# Side-chain swaps in a minibinder against a head-tail adaptor protein

The binder covers a patch of strands on the head-tail adaptor protein from Lactobacillales, along with neighboring loops and helical residues. This surface mixes aliphatic and aromatic side chains, which offer packing, with acidic groups and histidines, which offer polar contacts.

Target sequence: MYAPQKLKAQSKAQVEDGIGGFNESWRDYKSFDGYIDLLQGSDLTNAQNAFIEESTHVLIIPQYQAGITDDMRILDESNRWYEITYADDPVNIQHHNELYLKFGGVLDG

Starting minibinder, 83 residues: SKEYFSRIGIYPFESEGIAVIYFYGVDDDKEELVEILEKIMDELGLSSDILGVYPNNNGTIHVLVSKEKVEEFLKRLQELLSQ

Folding the sequences together gives this model.
């Protein structure tokens, strides 16, 4: 049994670099409580979705959050970040979110 | 005994007094498991509102139960799967 974590969904933004180009920057989109659970290989059997099959974690968000898309990332309070591999919500559009994640690493400060 | 799924995840929704029980790695022929899960929901009087059995097309089933009934649900499930 685990308690939910405080999490953020972050989106990419283009920020001018001051010399005529752009840098990508991550900006906070939404904050919420959620459960990040580690997936075992056998958990992915019969997923029928290649993006889900490549996932390392699943995220369950009790309070439904509209607008989270697979070009966003998830950040936790320990600065671990996760790529969203699958964010289709037809299964859970009315009650909670189910997002499939791939662990990306730990941010430096 | 038959392997219906690989693992269960249990996620409390504290503010709603419910929990979601996720079944991962569910067999392609999931109808038998769904029938078992629905039988337990009926036995425990849990089939109402948002409580219920929700099969998915991604190899999972999730079951919404009253939080206080989770242990009873799992105990009954273990008994039925052992038959």
């Amino acid at each position: 049994m685990y308690a939910p974590q405080k999490l953020k969904a972050q989106s990419k933004a283009q920020v001018e670099d001051g010399i005529g180009g752009f840098n990508e920057s991550w900006r906070d989109y939404k904050s919420f409580d959620g459960y990040i659970d580690l997936l075992q290989g056998s958990d992915l059997t019969n997923a029928q979705n290649a993006f889900i099959e490549e996932s390392t974690h699943v995220l369950i968000i009790p309070q439904y959050q509209a607008g989270i898309t697979d070009d966003m990332r998830i950040l936790d309070e320990s600065n671990r970040w996760y790529e969203i591999t699958y964010a289709d919500d037809p299964v859970n559009i009315q009650h909670h979110n189910e997002l499939y994640l791939k662990f990306g690493g730990v941010l430096d400060g | 005994s038959k392997e219906y799924f690989s693992r269960i995840g249990i996620y409390p929704f504290e503010s709603e007094g419910i929990a979601v029980i996720y079944f991962y790695g569910v067999d392609d022929d999931k109808e038998e498991l769904v029938e078992i899960l629905e039988k337990i929901m009926d036995e425990l009087g849990l089939s109402s509102d948002i409580l219920g059995v929700y099969p998915n097309n991604n190899g999972t089933i999730h079951v919404l139960v009253s939080k206080e009934k989770v242990e009873e649900f799992l105990k009954r499930l273990q008994e039925l799967l052992s038959q």

Nothing here is measured: every structure and every effect on binding is a computed prediction.

Initially, the binder's first strand lies against target Tyr35, Asp37 and Ile60, while its second reaches target Leu39, Val58 and Glu98. Each trial is compared with the parent sequence, the best design so far, and its swaps are carried forward only where stated.

## Trial 1: Y22R, G25H, N58L

Together, Y22R, G25H and N58L are expected to reduce affinity. Binder Arg22, on the second strand, forms a salt bridge with target Glu98 but gives up the tyrosine's contacts with Ile60 and His96. In the binder's loops, His25 hydrogen-bonds to the target backbone from Ser42 to Thr45, and Leu58 trades a hydrogen bond to target Glu98 for packing against Tyr86 and Asp88. No single swap can be blamed.

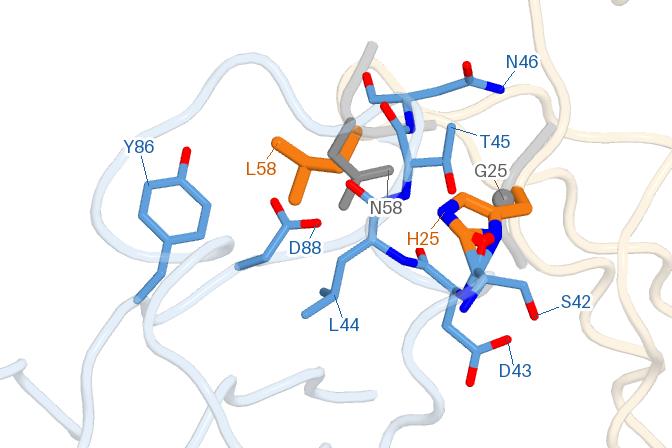
G25H and N58L, with old side chains gray, new ones orange, and target residues including Asp43 and Tyr86 blue. In every panel, a dashed line is a polar contact in that particular model; a bond that most other predictions lack is treated as absent in the text.

## Trial 2: Y24F, I50V

The pair Y24F and I50V is predicted to be tolerated, and the parent sequence stays. On the binder's second strand, Phe24 keeps the tyrosine's packing against target Leu39, Asp43 and Val58, suggesting that the hydroxyl is dispensable. The binder's shorter loop residue, Val50, now only grazes target His95.

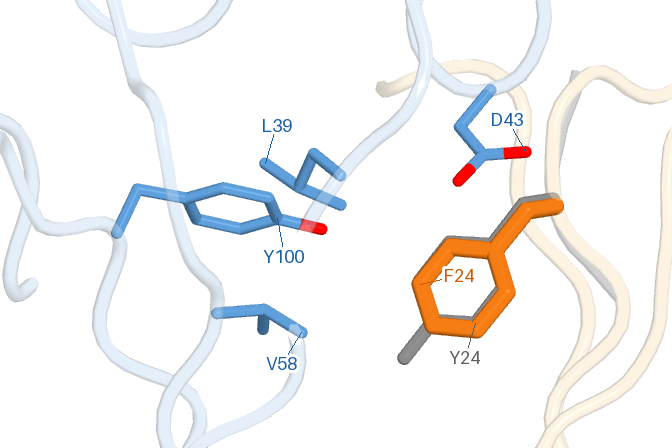
Y24F beside target Leu39, Asp43 and Val58.

## Trial 3: N58F

With N58F, computed binding is essentially unchanged, so the swap is not kept. This binder loop position still rests against target Ile52, losing its hydrogen bond to Glu98 while reaching Tyr86 and Asp88. The added packing may offset the lost polar contact.

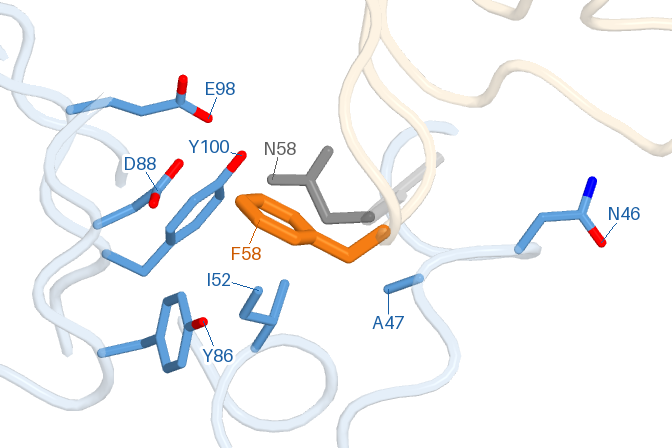
N58F among target Ile52, Tyr86, Asp88 and Glu98.

## Trial 4: P12A, Y22R

Predicted binding is far weaker with P12A and Y22R. The variant cannot be placed reliably, so its contacts are unknown. In the parent sequence, first-strand Pro12 lies against target Met1 and Tyr35, and binder Tyr22 against target Ile60 and Glu98. Losing either ring could contribute.

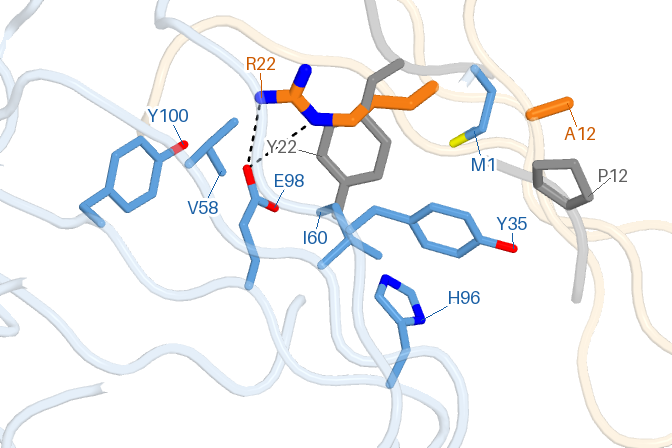
P12A and Y22R with target Met1, Tyr35, Ile60 and Glu98.

## Trial 5: Y11R, D28I

Combining Y11R with D28I is predicted to be severely damaging, and no trustworthy complex emerges. Binder Tyr11, on the first strand, normally sits among target Tyr2, Tyr35 and Ile60 and hydrogen-bonds to Asp37. Arginine may suit that largely nonpolar site poorly. Binder loop residue Asp28 hardly meets the target, though its swap could also matter.

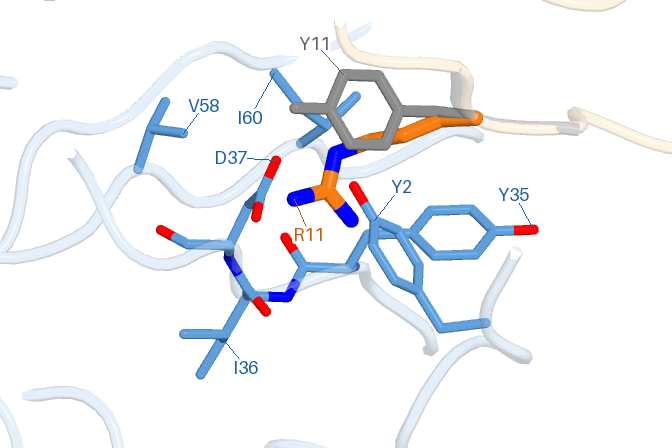
Y11R laid onto the earlier design's pose, near target Tyr2, Tyr35, Asp37 and Ile60.

## Trial 6: H62N

H62N is expected to enhance affinity. On the binder's fourth strand, His62 only skims target Val91, His96 and Glu98, whereas Asn62 hydrogen-bonds to His96. The smaller amide probably fits this polar spot better, even though binder Leu64 loses its packing against target His95. H62N enters the parent sequence.

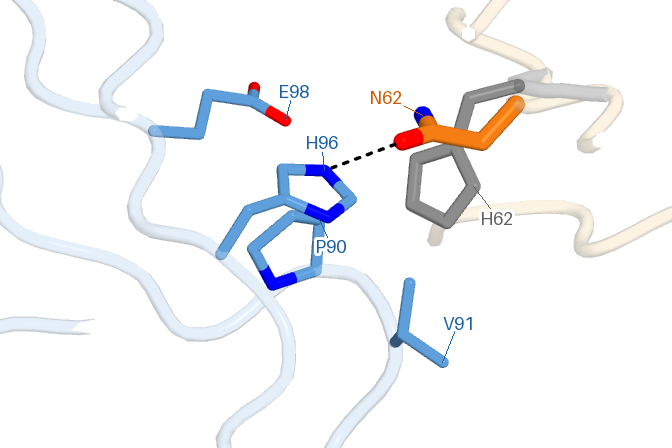
H62N beside target Val91, His96 and Glu98.

## Trial 7: N58F, T60H

Computed binding goes down with N58F and T60H. Binder Phe58 gains packing against target Tyr86 but sacrifices the hydrogen bonds that asparagine now makes to Glu98 and Tyr100. On the binder's fourth strand, His60 bonds to target Tyr100, which threonine only brushes. Elsewhere, binder Tyr22 and Gly59 lose bonds to target His96 and Asn46, respectively, so the bulkier pair may disturb its neighbors.

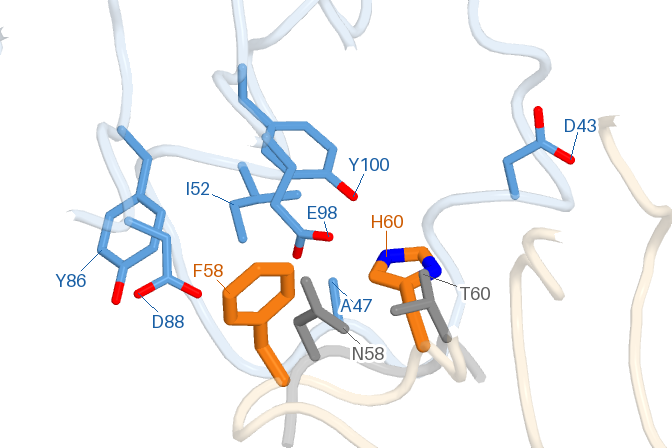
N58F and T60H near target Ile52, Tyr86 and Tyr100.

## Trial 8: E16D, Y22R

E16D and Y22R make predicted binding weaker. Binder loop residue Asp16 keeps the hydrogen bond to target His95 but lacks the longer glutamate's packing. Binder Arg22 gains a salt bridge to target Glu98 while losing the tyrosine's packing there and against Ile60. The new charge pairing apparently does not repay the combined losses.

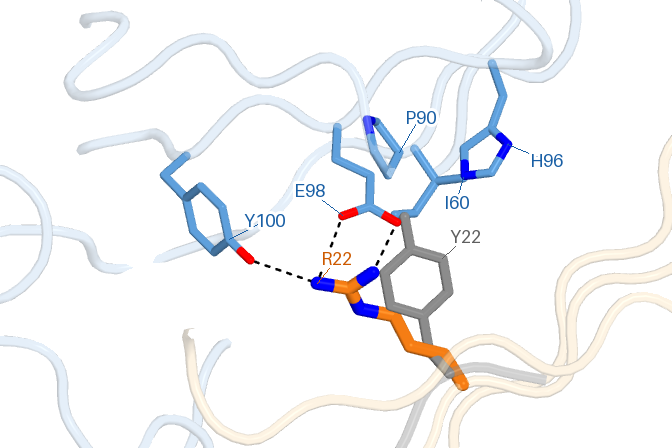
Y22R near target Ile60, Glu98 and Tyr100.

## Trial 9: I10L, E16S

I10L with E16S is expected to reduce affinity sharply, and the binder's placement becomes uncertain. Its first-strand Ile10 has no consistent target contact in the parent sequence, while its Glu16 both touches and hydrogen-bonds to target His95. Serine may be too short to do the same, but these contacts hardly explain so large a drop.

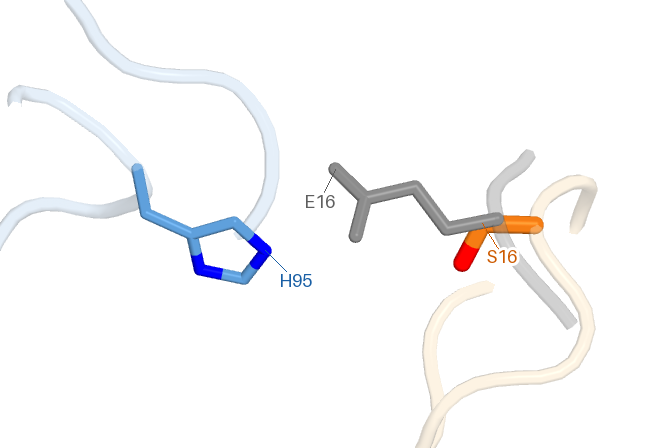
E16S laid onto the earlier design's pose, beside target His95.

## Trial 10: F13W, Y24G, N62T

Computed binding falls steeply with F13W, Y24G and N62T, leaving no dependable structure of the complex. Binder Phe13, on the first strand, normally fits among target Ile60, Pro62, His95 and His96, where tryptophan may be too large. Glycine removes the binder's ring at position 24, and threonine replaces its hydrogen-bonding Asn62. Any of these could contribute.

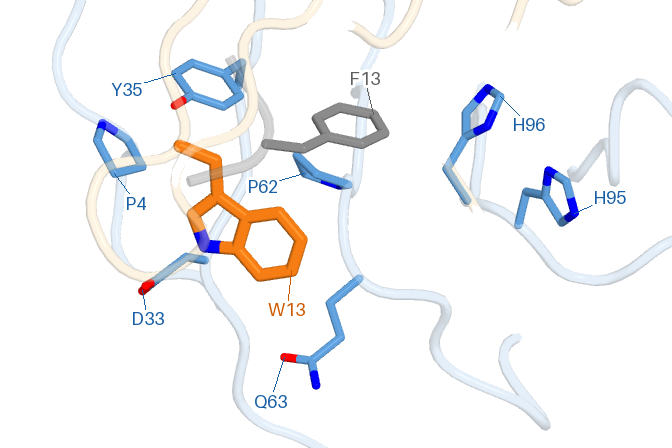
F13W near target Pro62, His95 and His96.

## Trial 11: Y11F, N58F

The combination of Y11F and N58F is predicted to be damaging. Binder Phe11 loses the hydrogen bond to target Asp37 and the packing against Tyr2. Binder Phe58 packs more widely than asparagine but cannot hydrogen-bond to target Glu98 or Tyr100. Removing polar groups at both sites may cost more than the new contacts return.

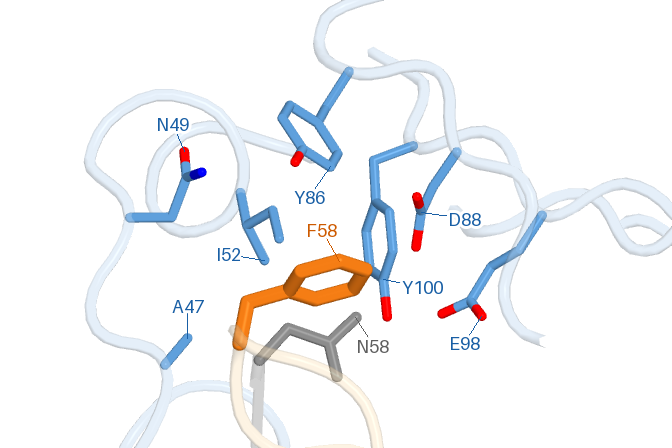
N58F among target Ile52, Tyr86, Asp88 and Tyr100.

## Trial 12: Y24D, Y54L

With Y24D and Y54L, predicted binding is much weaker, and the binding arrangement is unresolved. Binder Asp24 would replace an aromatic ring with a negative charge near target Asp37 and Asp43, plausibly causing repulsion. The other swap removes the binder's third-strand Tyr54, which leans on target Val91.

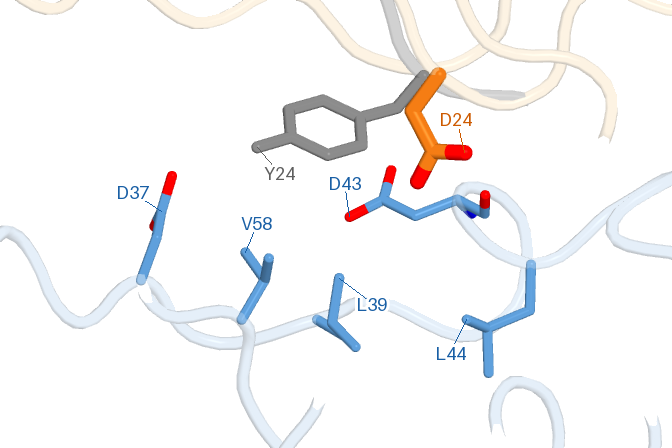
Y24D laid onto the earlier design's pose, near target Asp37, Leu39 and Asp43.

## Trial 13: R7L, P12I, E16H

R7L, P12I and E16H are expected to reduce affinity greatly, and the variant has no reliable fit. On the binder's first strand, Arg7 forms salt bridges with target Asp37 and Asp43, which leucine cannot do. Binder Pro12 and Glu16, partners of target Tyr35 and His95 respectively, change too, so the causes cannot be separated.

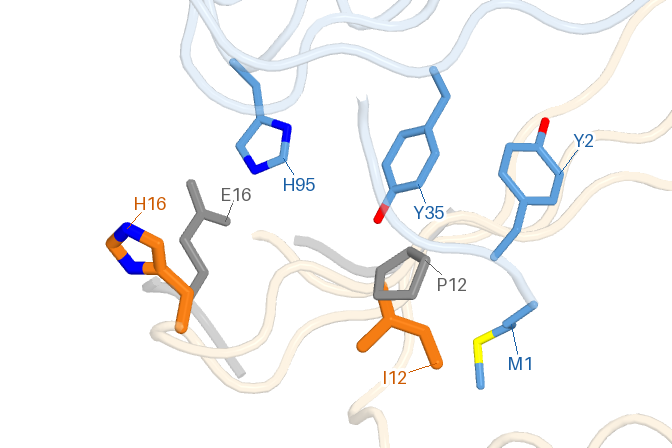
P12I and E16H laid onto the earlier design's pose, with target Met1, Tyr35 and His95.

## Trial 14: P12H, Y24M

Computed binding goes far down with P12H and Y24M. The complex is too uncertain to show new contacts. Binder Pro12 and Tyr24 present rigid rings to target Tyr35 and Leu39, respectively, and their replacements may fail to reproduce those shapes.

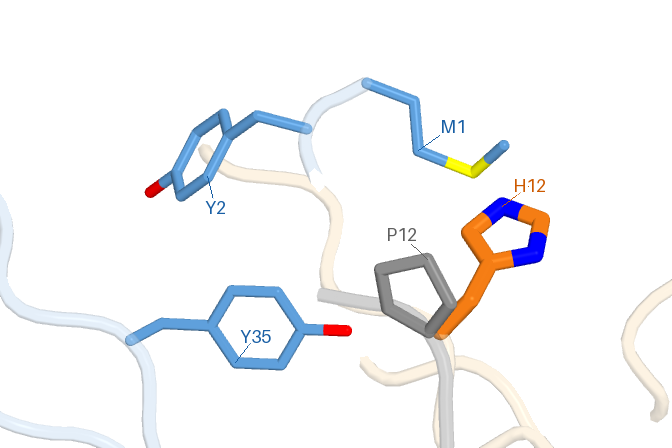
P12H beside target Met1, Tyr2 and Tyr35.

## Trial 15: Y11F, Y22K, N58H

Predicted binding is stronger with Y11F, Y22K and N58H, and all three join the parent sequence. Binder Phe11 keeps its packing but loses the bond to target Asp37. Binder Lys22 exchanges contacts with target Ile60 and His96 for a salt bridge to Glu98. Binder His58 hydrogen-bonds to target Asp88 instead of Glu98 and Tyr100, and rests against Ala47, Ile52 and Tyr100.

Histidine offers both a ring and polar atoms, which may suit this mixed surface, but no swap is isolated here. Arginine at binder position 22 also pairs with target Glu98 in variants with weaker predicted binding, so that bridge alone guarantees nothing.

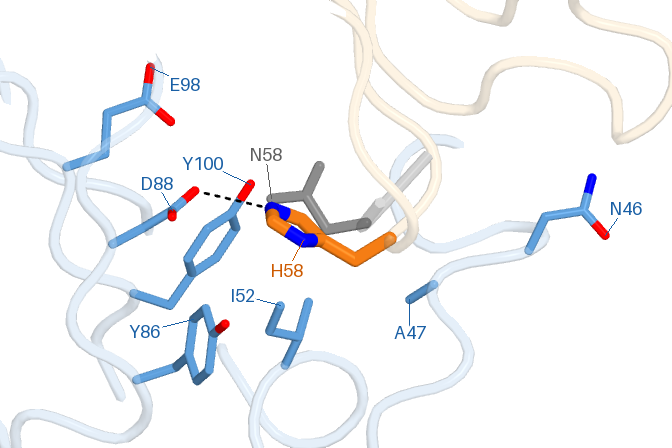
N58H among target Ala47, Ile52, Asp88 and Tyr100.

## Trial 16: P12M

P12M alone is predicted to be highly damaging. Binder Met12 keeps the backbone hydrogen bond to target Tyr35 but shifts its packing from Tyr35 to Met1, and binder Ile50 loses touch with target Ile93. Proline's shape and backbone restraint probably matter here, consistent with the earlier variants that replace it.

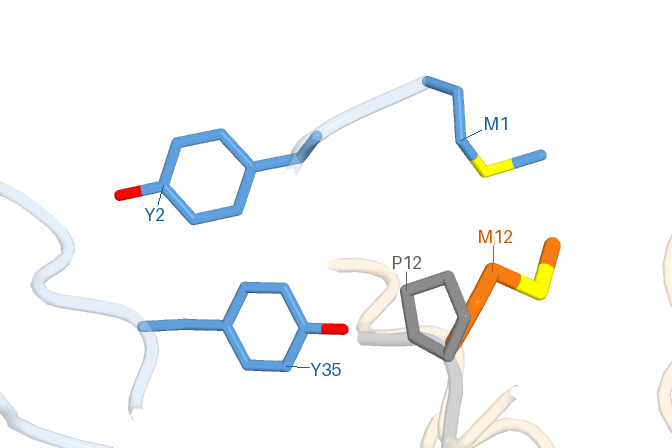
P12M beside target Met1, Tyr2 and Tyr35.

## Trial 17: F11Y, V20L

Computed binding goes up with F11Y and V20L, and both are kept. The restored hydroxyl of binder Tyr11 bonds to target Asp37, while binder Tyr24 loses its bond to that residue. On the binder's second strand, Val20 scarcely reaches target His96, whereas the longer Leu20 settles against target Ile60. The hydroxyl, the hydrophobic contact or both may account for the gain.

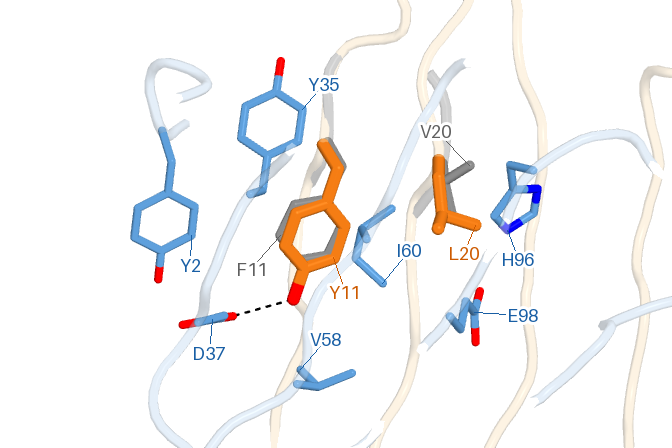
F11Y and V20L near target Asp37, Ile60 and His96.

## Trial 18: R7F, Y24S

R7F and Y24S leave predicted binding far weaker. Binder Phe7 loses the salt bridges to target Asp37 and Asp43. Binder Ser24 bonds to the backbone of target Asp43 but no longer reaches Leu39 or Val58, and the adjacent binder loop loses backbone bonds. Lost charge pairing and lost packing could both contribute.

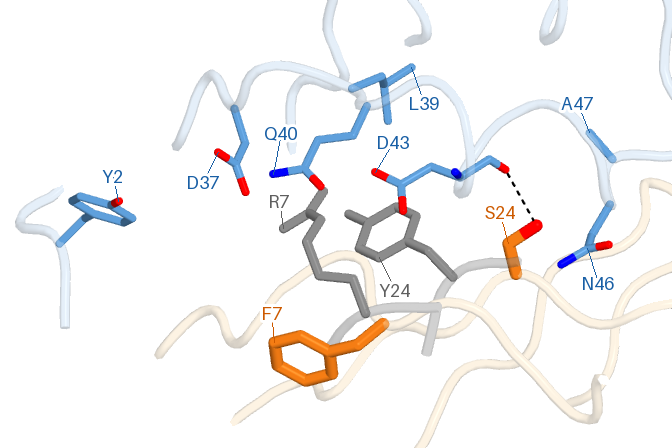
R7F and Y24S near target Asp37, Leu39 and Asp43.

## What this target wants from a binder

The best design comes from trial 17 and carries V20L, Y22K, N58H and H62N. Its predicted binding is far stronger than that of the starting design, and its interface is modelled with confidence.

Final sequence: SKEYFSRIGIYPFESEGIALIKFYGVDDDKEELVEILEKIMDELGLSSDILGVYPNNHGTINVLVSKEKVEEFLKRLQELLSQ

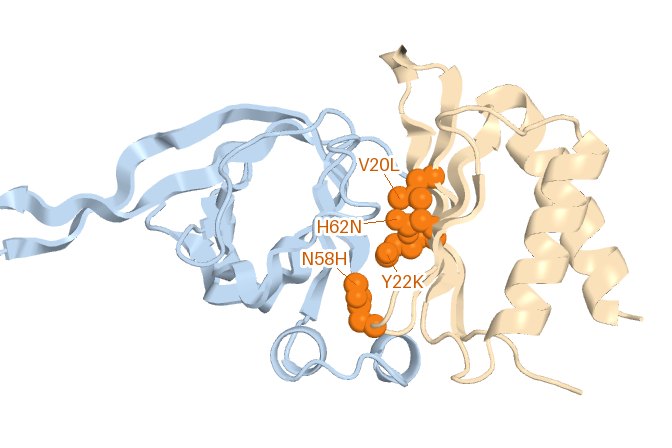
The final complex, with the target pale blue, the binder pale orange, and side chains that differ from the start as orange spheres.

The predictions favor a binder whose first strand offers positively charged Arg7 to target Asp37 and Asp43, followed by an aromatic residue at 11, proline at 12 and phenylalanine at 13. Of these, only the proline is tested alone. On the second strand, they favor tyrosine or phenylalanine at 24, against target Leu39 and Val58.

Around this core, the predictions favor a small amide at binder position 62, near target His96 and Glu98, and retaining binder Glu16 beside target His95. With support only from combined swaps, they also favor binder Leu20 against target Ile60, binder Lys22 opposite target Glu98, and binder His58 near target Ile52 and Asp88.

They argue against replacing binder Pro12, removing the charge at 7, or losing the aromatic rings at 11 and 24. Arginine at 22 appears only in variants with weaker predicted binding, and no variant with a purely hydrophobic residue at 58 brings a predicted gain, despite the extra packing.